Variants of an antibody Fv against a lichenan-specific phosphotransferase component

The target was the lichenan-specific phosphotransferase enzyme IIB component from Bacillota, with the sequence: MKIVLCCAGGFSTTMLMDSMKNTIKKSEKLKEKDFKFIAIPVDILESEVEGCDAVVVGPQIAHKLDYIKSIIDPHEIPYVVVDKETYGKMDGATVLKKVLIECKKADMKKIK

The starting Fv, numbered sequentially along each chain, was: VH: QVQLQESGPGLVKPSETLSLTCTVSGFSISDSTLHWVRQAPGKGLEWLGVILFGQLTSYNTPFTSRLTISVDTSKNQFSLKLSSVTAADTAVYYCAREDDDGEMHWGQGTLVTVSS VL: EIVLTQSPDFQSVTPKEKVTITCRASQSVGSFVHWYQQKPDQSPKLLIKHNSILVSGIPSRFSGSGSGTDFTLTINSLEAEDAATYYCQQNANNQMTFGQGTKLEIK

The two are predicted to dock like this:
Amino acid sequence: MKIVLCCAGGFSTTMLMDSMKNTIKKSEKLKEKDFKFIAIPVDILESEVEGCDAVVVGPQIAHKLDYIKSIIDPHEIPYVVVDKETYGKMDGATVLKKVLIECKKADMKKIK
Amino acid sequence: QVQLQESGPGLVKPSETLSLTCTVSGFSISDSTLHWVRQAPGKGLEWLGVILFGQLTSYNTPFTSRLTISVDTSKNQFSLKLSSVTAADTAVYYCAREDDDGEMHWGQGTLVTVSS
Amino acid sequence: EIVLTQSPDFQSVTPKEKVTITCRASQSVGSFVHWYQQKPDQSPKLLIKHNSILVSGIPSRFSGSGSGTDFTLTINSLEAEDAATYYCQQNANNQMTFGQGTKLEIK
């Protein structure tokens, strides 16, 4: 599963990504080998859409959601917009849970 | 208009605490990524630390035992405290903000000299 | 810690010539590399963000390129006002770092 994290800057996005990785590392059910995370500035999202299973959108660039959707919607890629409180706490567990829920919804839509 | 301005004593004695304040306008501290960076005379730029959304701090490793970054949102200020200073801490200190486009906006900088 | 090593440390260049400054990271930083210009007694000025994106208001003679660990700032036709010190900077992890700087002088 390839998860792409987008934000304005790399510092906060990288910290959130590490929090999500640590959540998987401590999990009894999830395996690190099943996940690939990449943190990018939103400006290069198109170059990372190949094989992307989900996009995490940082709150600083929530106003760029229409642009992000123009890139990911043609590929039917689910996304999560992270609220400021979750992002400010670097709550990777909450973000990961939302990502997995959106991926499951997207998979069920394709079965129909 | 986005503005950042450093303020504090220009002279600090060895072993004391260096204390600086960055007064900001044109943006909310609680929505921002805010940094402290310093530059010793004739030397390169050195990152000290960051405060994220007024909540989460991260410090450059050599400074973790001496450095505190904090906020006062009611005054639109964030602050740097560096304890147990020596002459090696003599530098121009900058505050900086990372905006929503990933661009850094710097204060003017303030020279702090550590001397007896 | 991700160490950024710039090359050269110093360069003296004739106006209108092409200038290349390199930055090598000790680990992959993806696109989280930025280039700054600093003139004496001034704050750093961002030129290029995220490896290759020109900041608004910066002359088009400046460009950035590279990937992974090897990055380059290019000034295609040097102007006299480009005399400054240049820094690369990474924010790919929780330990932001700067290169040591490249001082650029005009002959």
């Amino acid at each position: 599963m390839k998860i792409v994290l987008c934000c304005a800057g790399g510092f906060s996005t990288t910290m959130l990504m590490d929090s999500m990785k640590n959540t998987i590392k401590k999990s009894e059910k999830l395996k690190e080998k099943d996940f690939k995370f990449i943190a990018i500035p939103v400006d290069i999202l198109e170059s990372e859409v190949e094989g992307c299973d989900a996009v995490v959108v940082g709150p600083q660039i929530a106003h760029k959601l229409d642009y992000i959707k123009s890139i990911i919607d043609p590929h039917e890629i689910p996304y999560v917009v992270v609220d400021k409180e979750t992002y400010g706490k670097m709550d990777g567990a909450t973000v990961l849970k939302k990502v997995l829920i959106e991926c499951k919804k997207a998979d069920m839509k394709k079965i129909k | 208009q986005v503005q950042l301005q450093e303020s504090g004593p220009g002279l600090v004695k060895p072993s004391e605490t260096l204390s600086l304040t960055c007064t900001v306008s044109g943006f909310s501290i609680s929505d921002s990524t805010l940094h402290w960076v310093r530059q010793a005379p004739g030397k390169g730029l050195e990152w000290l630390g960051v405060i994220l959304f007024g909540q989460l701090t991260s410090y450059n490793t050599p400074f973790t035992s001496r450095l505190t970054i904090s906020v006062d949102t009611s005054k639109n200020q964030f602050s740097l405290k560096l304890s147990s200073v020596t002459a090696a801490d003599t530098a121009v200190y900058y505050c900086a903000r990372e905006d929503d486009d990933g661009e850094m906006h710097w204060g003017q900088g303030t020279l702090v000299t550590v001397s007896s | 810690e991700i160490v950024l090593t710039q090359s050269p440390d110093f360069q003296s260049v004739t106006p209108k010539e092409k200038v290349t400054i390199t930055c090598r990271a000790s680990q992959s930083v993806g696109s989280f590399v930025h280039w700054y210009q600093q003139k004496p007694d001034q704050s750093p000025k961002l030129l290029i963000k995220h490896n290759s994106i020109l900041v608004s208001g910066i002359p088009s003679r400046f460009s950035g390129s590279g990937s992974g660990t090897d990055f380059t700032l290019t000034i295609n036709s040097l102007e006299a006002e480009d005399a400054a010190t240049y820094y690369c900077q990474q924010n790919a992890n929780n330990q932001m770092t700067f290169g040591q700087g490249t001082k650029l002088e005009i002959k």

All structures and effects on binding described here were computed from models of the complex, and none was measured.

In the first step, heavy E98Y was predicted to weaken binding and was not kept. Glu98, in CDR-H3, had formed a hydrogen bond to the backbone of target Gly9, whereas the tyrosine only lay against that glycine. The loss of the bond may have mattered, or a large, rigid ring may have been a poor fit beside this loop.

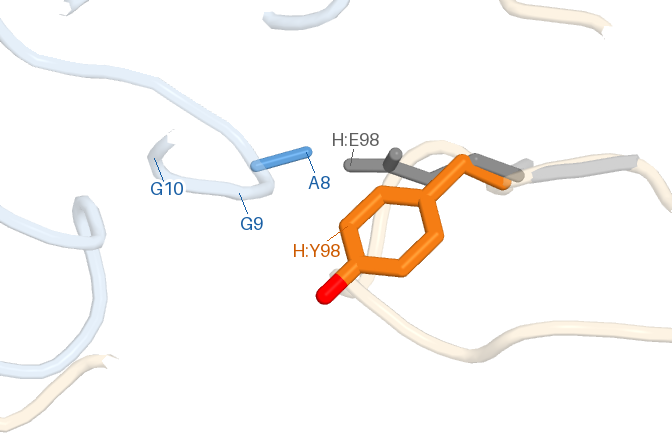
Heavy E98Y is shown with the old side chain in gray, the new one in orange, and target Ala8, Gly9 and Gly10 in blue. Only one of the repeated predictions is pictured each time, with dashes for its possible hydrogen bonds; the text goes by what most predictions agree on, which may be fewer bonds.

Heavy T33P/L56D came out behind the starting sequence in the prediction. Thr33 in CDR-H1 had only grazed target Gln60, while Leu56 in CDR-H2 had rested against target Met15 and Met90. The variant could not be placed reliably on the target, so its contacts were unknown. A carboxylate would be a poor partner for methionines, and proline can distort a loop, but neither mutation could be singled out.

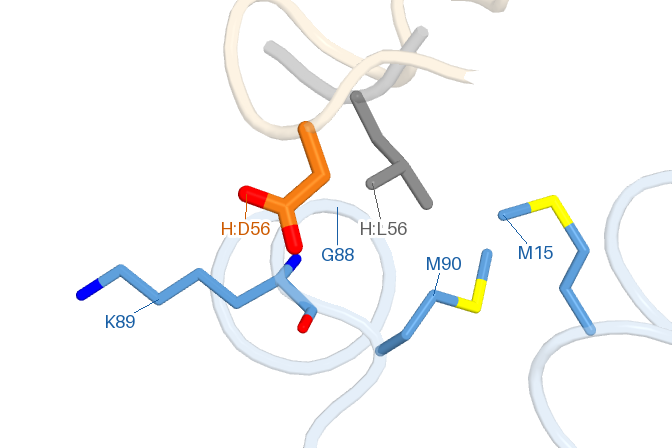
Heavy L56D is shown with target Met15, Gly88, Lys89 and Met90.

With light N91D, predicted binding was stronger. Asn91 in CDR-L3 had been linked to target Phe11 by a hydrogen bond between their backbones. Aspartate kept this link, added a hydrogen bond to the backbone of target Gly10, and fitted closely against both residues. These lie at the start of a helix, where exposed backbone amides often welcome a negative charge. That match probably outweighed the loss of the contact between light Phe32 and target Gly9 and of the bond from light His50 to target Ala8. The variant became the parent sequence, on which further mutations were made and against which they were judged.

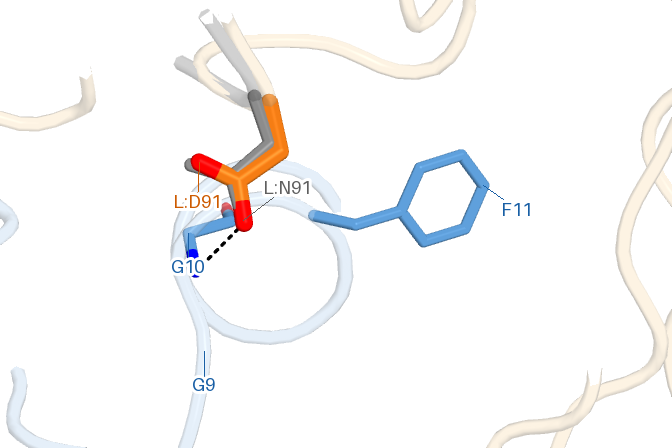
Light N91D is shown with target Gly9, Gly10 and Phe11.

Light S31G/N93Q left predicted binding essentially unchanged. Removing the Ser31 side chain from CDR-L1 gave up most of its contact with target Pro41. In CDR-L3, where Asn93 had only brushed the target, Gln93 bonded to target Thr14 through its backbone. New hydrogen bonds also joined light His50 to target Asp43 and the light Asn94 backbone to Thr14. Gains and losses may have cancelled, and the parent sequence was retained.

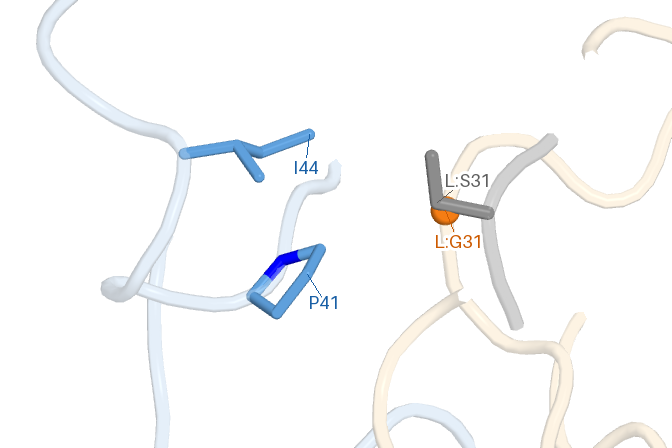
Light S31G is shown with target Pro41 and Ile44.

Heavy V50W was predicted to be severely damaging. Val50 in CDR-H2 had been one of several residues surrounding target Phe11, and tryptophan reached beyond it to Ser12 and Met15. Although some other contacts formed, close packing was lost between heavy Leu52 and target Met90, heavy Gln55 and target Gly88, and light Asp91 and target Gly10. The indole was probably too large for the site and displaced its neighbours.

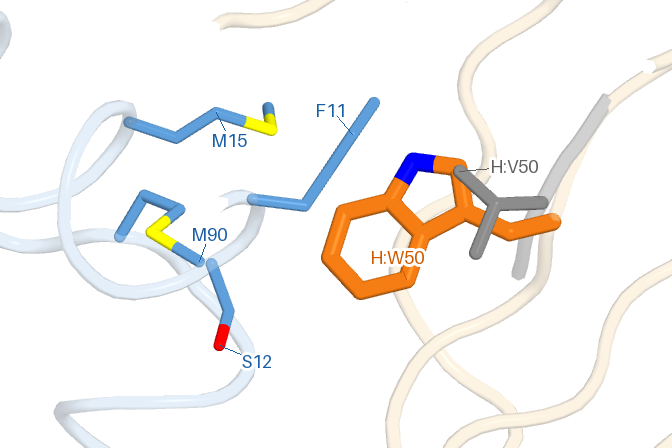
Heavy V50W is shown with target Phe11, Ser12, Met15 and Met90.

The next step, light D91S/N93P, gave weaker predicted binding. Ser91 stayed against target Phe11 and formed a backbone hydrogen bond to target Thr14, but lacked the bonds that aspartate had made to Gly10 and Phe11. Pro93 lay against target Thr14 and Asp18, a closer association than asparagine had achieved. Removal of the carboxylate was a plausible cause, given the result of N91D, although the proline could also have contributed.

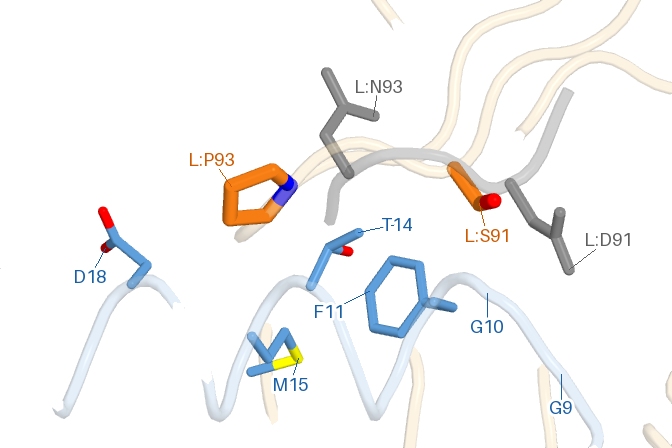
Light D91S/N93P is shown with target Gly9, Gly10, Phe11, Thr14, Met15 and Asp18.

Light N94I fell behind the parent sequence in the prediction. Asn94 in CDR-L3 had touched both Phe11 and Met15 of the target, whereas isoleucine reached only Met15. Greater hydrophobicity was thus no help beside these nonpolar residues, perhaps because a side chain branched close to the backbone could not settle against the ring.

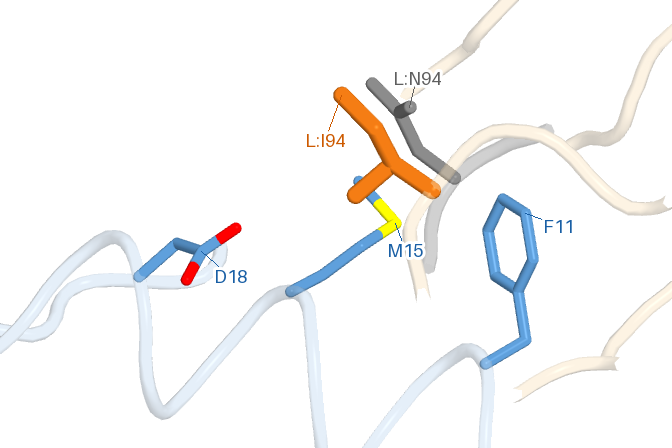
Light N94I is shown with target Phe11, Met15 and Asp18.

Heavy T33E was predicted to be advantageous. In place of the glancing contact between threonine and target Gln60, glutamate formed a hydrogen bond to target Ser12, its extra length presumably bringing an acceptor within reach. Heavy His35 also met target Phe11, while light Phe32 and His50 recovered their contacts with target Gly9 and Ala8, respectively. The mutation joined light N91D in the parent sequence.

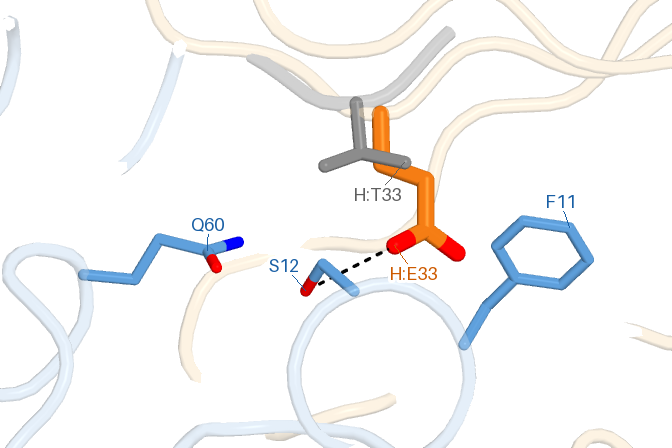
Heavy T33E is shown with target Phe11, Ser12 and Gln60.

For heavy Q55I/G102L, predicted binding was much weaker. Ile55 in CDR-H2 lay against target Gly88 as glutamine had, and Leu102 in CDR-H3 pressed against target Ala8 and Ile61, where glycine had made little contact. Despite further new contacts, heavy Glu33 lost its bond to target Ser12, and heavy His35 and Trp47 parted from target Phe11. Added bulk at position 102 may have shifted the heavy chain, but the mutations were not tested separately.

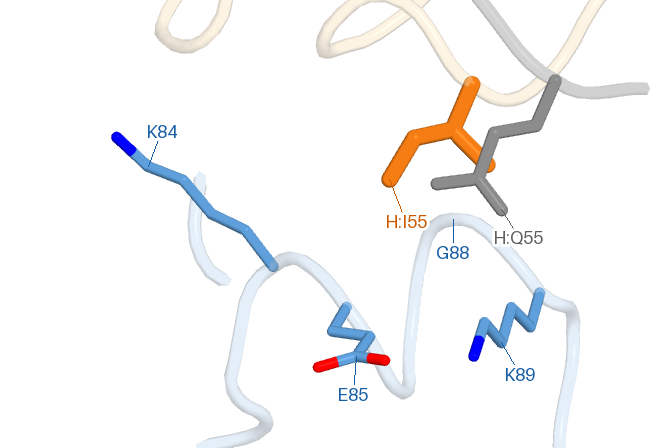
Heavy Q55I is shown with target Lys84, Glu85, Gly88 and Lys89.

Heavy D101M was predicted to weaken binding. Asp101 in CDR-H3 had formed a salt bridge with target Lys64, which the uncharged methionine exchanged for a faint contact with target Ala8. The bond between heavy Glu33 and target Ser12 disappeared as well. The charge pair therefore seemed useful, and aspartate was kept.

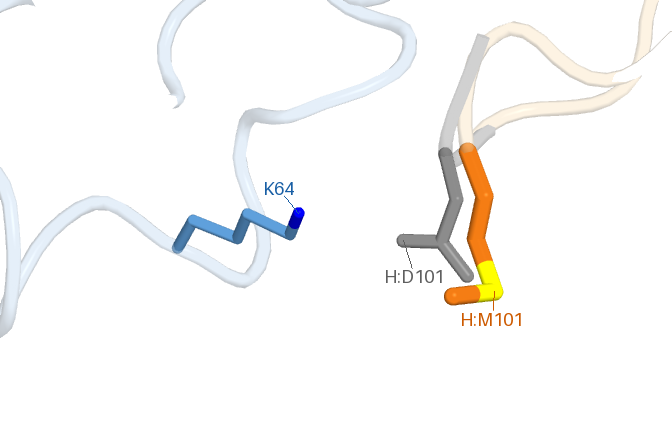
Heavy D101M is shown with target Lys64.

Heavy E98L/light V29A came out ahead in the prediction. In this parent sequence, Glu98 no longer bonded to target Gly9 and only skirted that region and Gln60, as did the leucine that replaced it. Neither valine nor alanine at position 29 in CDR-L1 made a consistent target contact, and a backbone bond to target Thr14 merely passed from light Asn93 to Ala92. The contacts did not explain the gain. Leucine might have removed an unpaired charge without the bulk of tyrosine, or alanine might have adjusted its loop. Both mutations were carried forward.

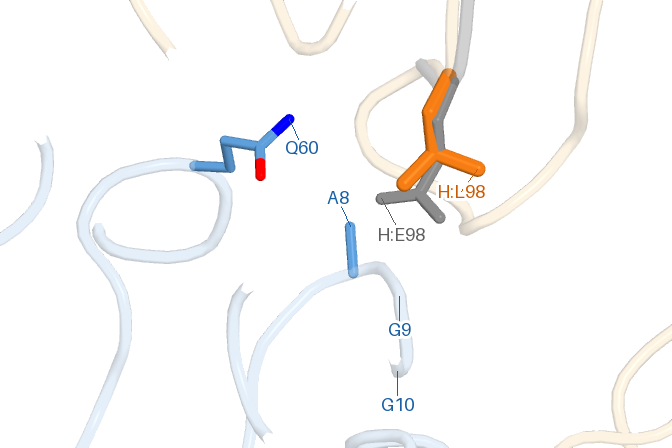
Heavy E98L is shown with target Ala8, Gly9, Gly10 and Gln60.

Heavy D31E was predicted to be tolerated, with no clear gain, and was not adopted. Both acids at this CDR-H1 position formed a salt bridge with target Lys84, and glutamate also lay along the lysine. That flexible partner apparently accommodated either length.

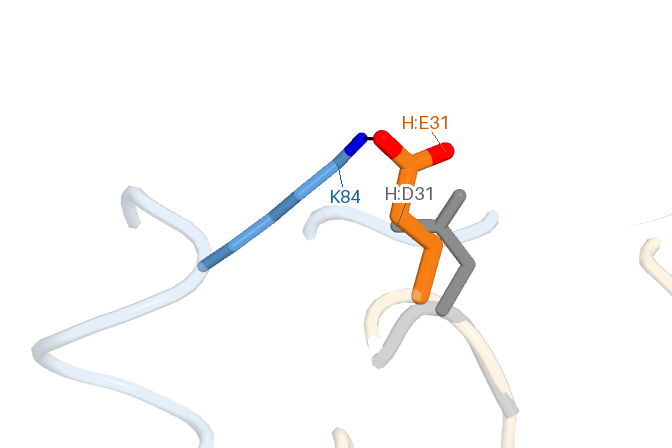
Heavy D31E is shown with target Lys84.

Heavy L52V came out level with the parent sequence in the prediction. Leu52 in CDR-H2 had contacted target Phe11, Ser12 and Met15, whereas valine met target Tyr87. Light Asn94 lost contact with Met15, but heavy Leu56 gained it, and heavy Phe53 reached target Pro59 and Lys84. This redistribution may have compensated for the smaller side chain. Leucine was retained.

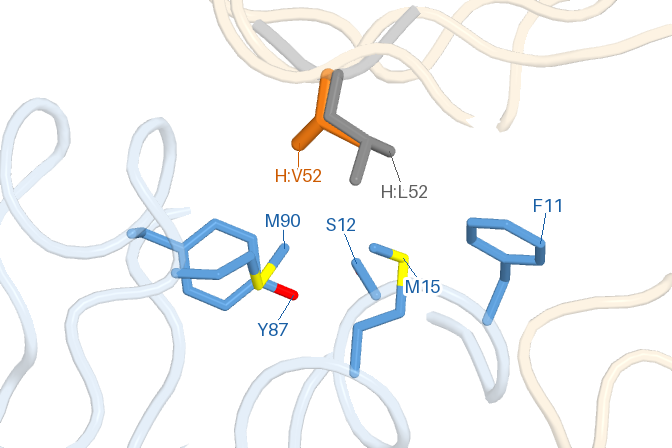
Heavy L52V is shown with target Phe11, Ser12, Met15, Tyr87 and Met90.

Light N93M made little difference to predicted binding and was set aside. Asn93 had been at the margin of the interface, while Met93 bonded through its backbone to target Thr14. Light Asn94 gained hydrogen bonds to target Thr14 and Asp18, and light Ala92 lost its own to Thr14. As with glutamine, the bond at position 93 used the main chain, suggesting that the side chain mattered little.

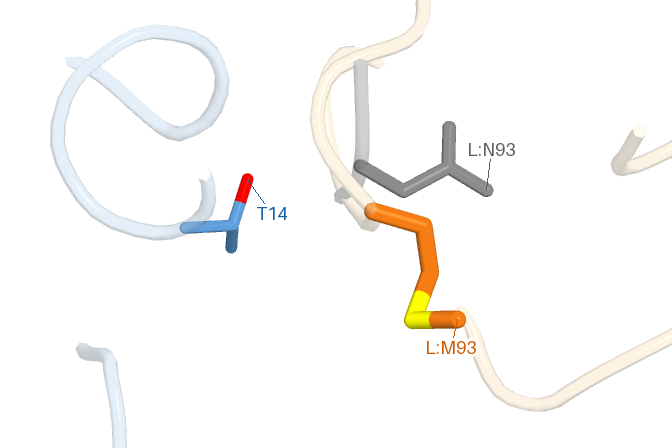
Light N93M is shown with target Thr14.

In the following step, heavy L56I was predicted to be neutral. Isoleucine preserved leucine's contact with target Met90 and extended it to Gly88 and Lys89. Either hydrophobic isomer seemed sufficient to cover the methionine, and the parent sequence stayed as it was.

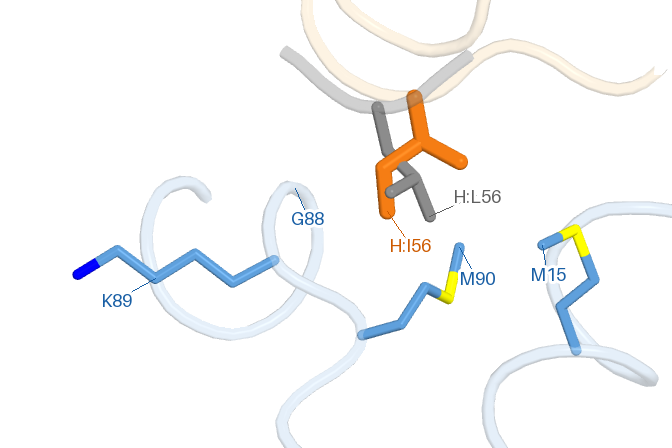
Heavy L56I is shown with target Met15, Gly88, Lys89 and Met90.

Heavy D101W/light D91S was predicted to weaken binding greatly. Trp101 lay against target Lys64 but could not reproduce the salt bridge. Ser91 kept the backbone bond to target Phe11 and bonded to target Gly9, but gave up Gly10, while heavy Leu52 and Ser58 lost contact with Phe11. The result agreed with the earlier steps that removed either aspartate, although the share of each mutation could not be determined.

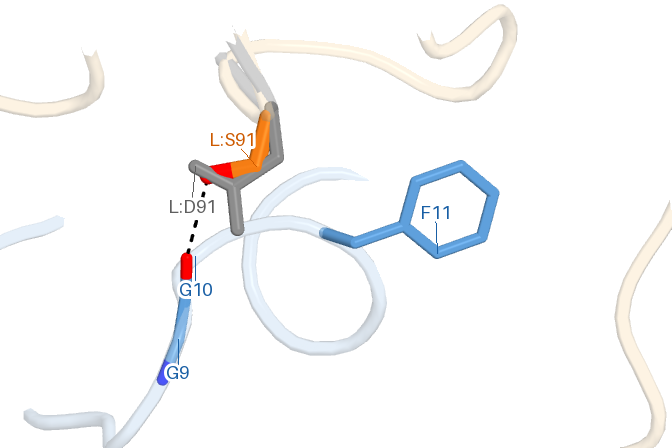
Light D91S is shown with target Gly9, Gly10 and Phe11.

The best design of the series combined heavy T33E/E98L with light V29A/N91D. Its interface was modelled with confidence, and its predicted binding was much stronger than that of the starting Fv. Its sequence was: VH: QVQLQESGPGLVKPSETLSLTCTVSGFSISDSELHWVRQAPGKGLEWLGVILFGQLTSYNTPFTSRLTISVDTSKNQFSLKLSSVTAADTAVYYCARLDDDGEMHWGQGTLVTVSS VL: EIVLTQSPDFQSVTPKEKVTITCRASQSAGSFVHWYQQKPDQSPKLLIKHNSILVSGIPSRFSGSGSGTDFTLTINSLEAEDAATYYCQQDANNQMTFGQGTKLEIK

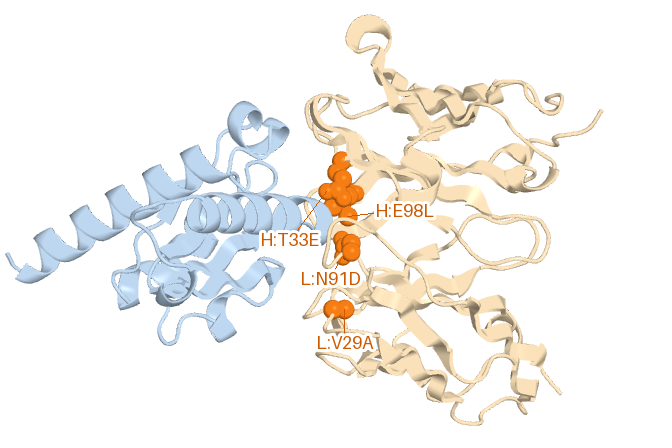
The whole final complex is shown with the target in pale blue, the binder in pale orange, and the side chains that differ from the start as orange spheres.

Overall, the predictions favored a binder that fitted closely around target Phe11 and supplied polar partners on either side of it. Heavy Trp47, Val50, Leu52 and Ser58 surrounded that residue together with light Asp91 and Asn94. The clearest individual gains came from aspartate at light 91, bonded to the target Gly10 backbone, and glutamate at heavy 33, bonded to target Ser12. Acids also suited heavy 101 and 31, opposite target Lys64 and Lys84, with either length accepted at 31. Aliphatic side chains served at heavy 52 and 56, while leucine at heavy 98 and alanine at light 29 were supported only as a pair. Heavy Phe53 covered target Gln60, Tyr87 and Gly88, and light Phe32 covered Gly9, Gly10 and Ala39 to Pro41, although neither ring was varied.

The predictions argued against large aromatic residues at heavy 50 and 98, isoleucine at light 94, and removal of the acid at heavy 101 or, probably, light 91. Proline at heavy 33 or light 93, aspartate at heavy 56, isoleucine at heavy 55 and leucine at heavy 102 were suspect, but had been tested only in combinations. Reaching more of the target was no advantage in the models when it disturbed the fit around Phe11 or the neighbouring hydrogen bonds.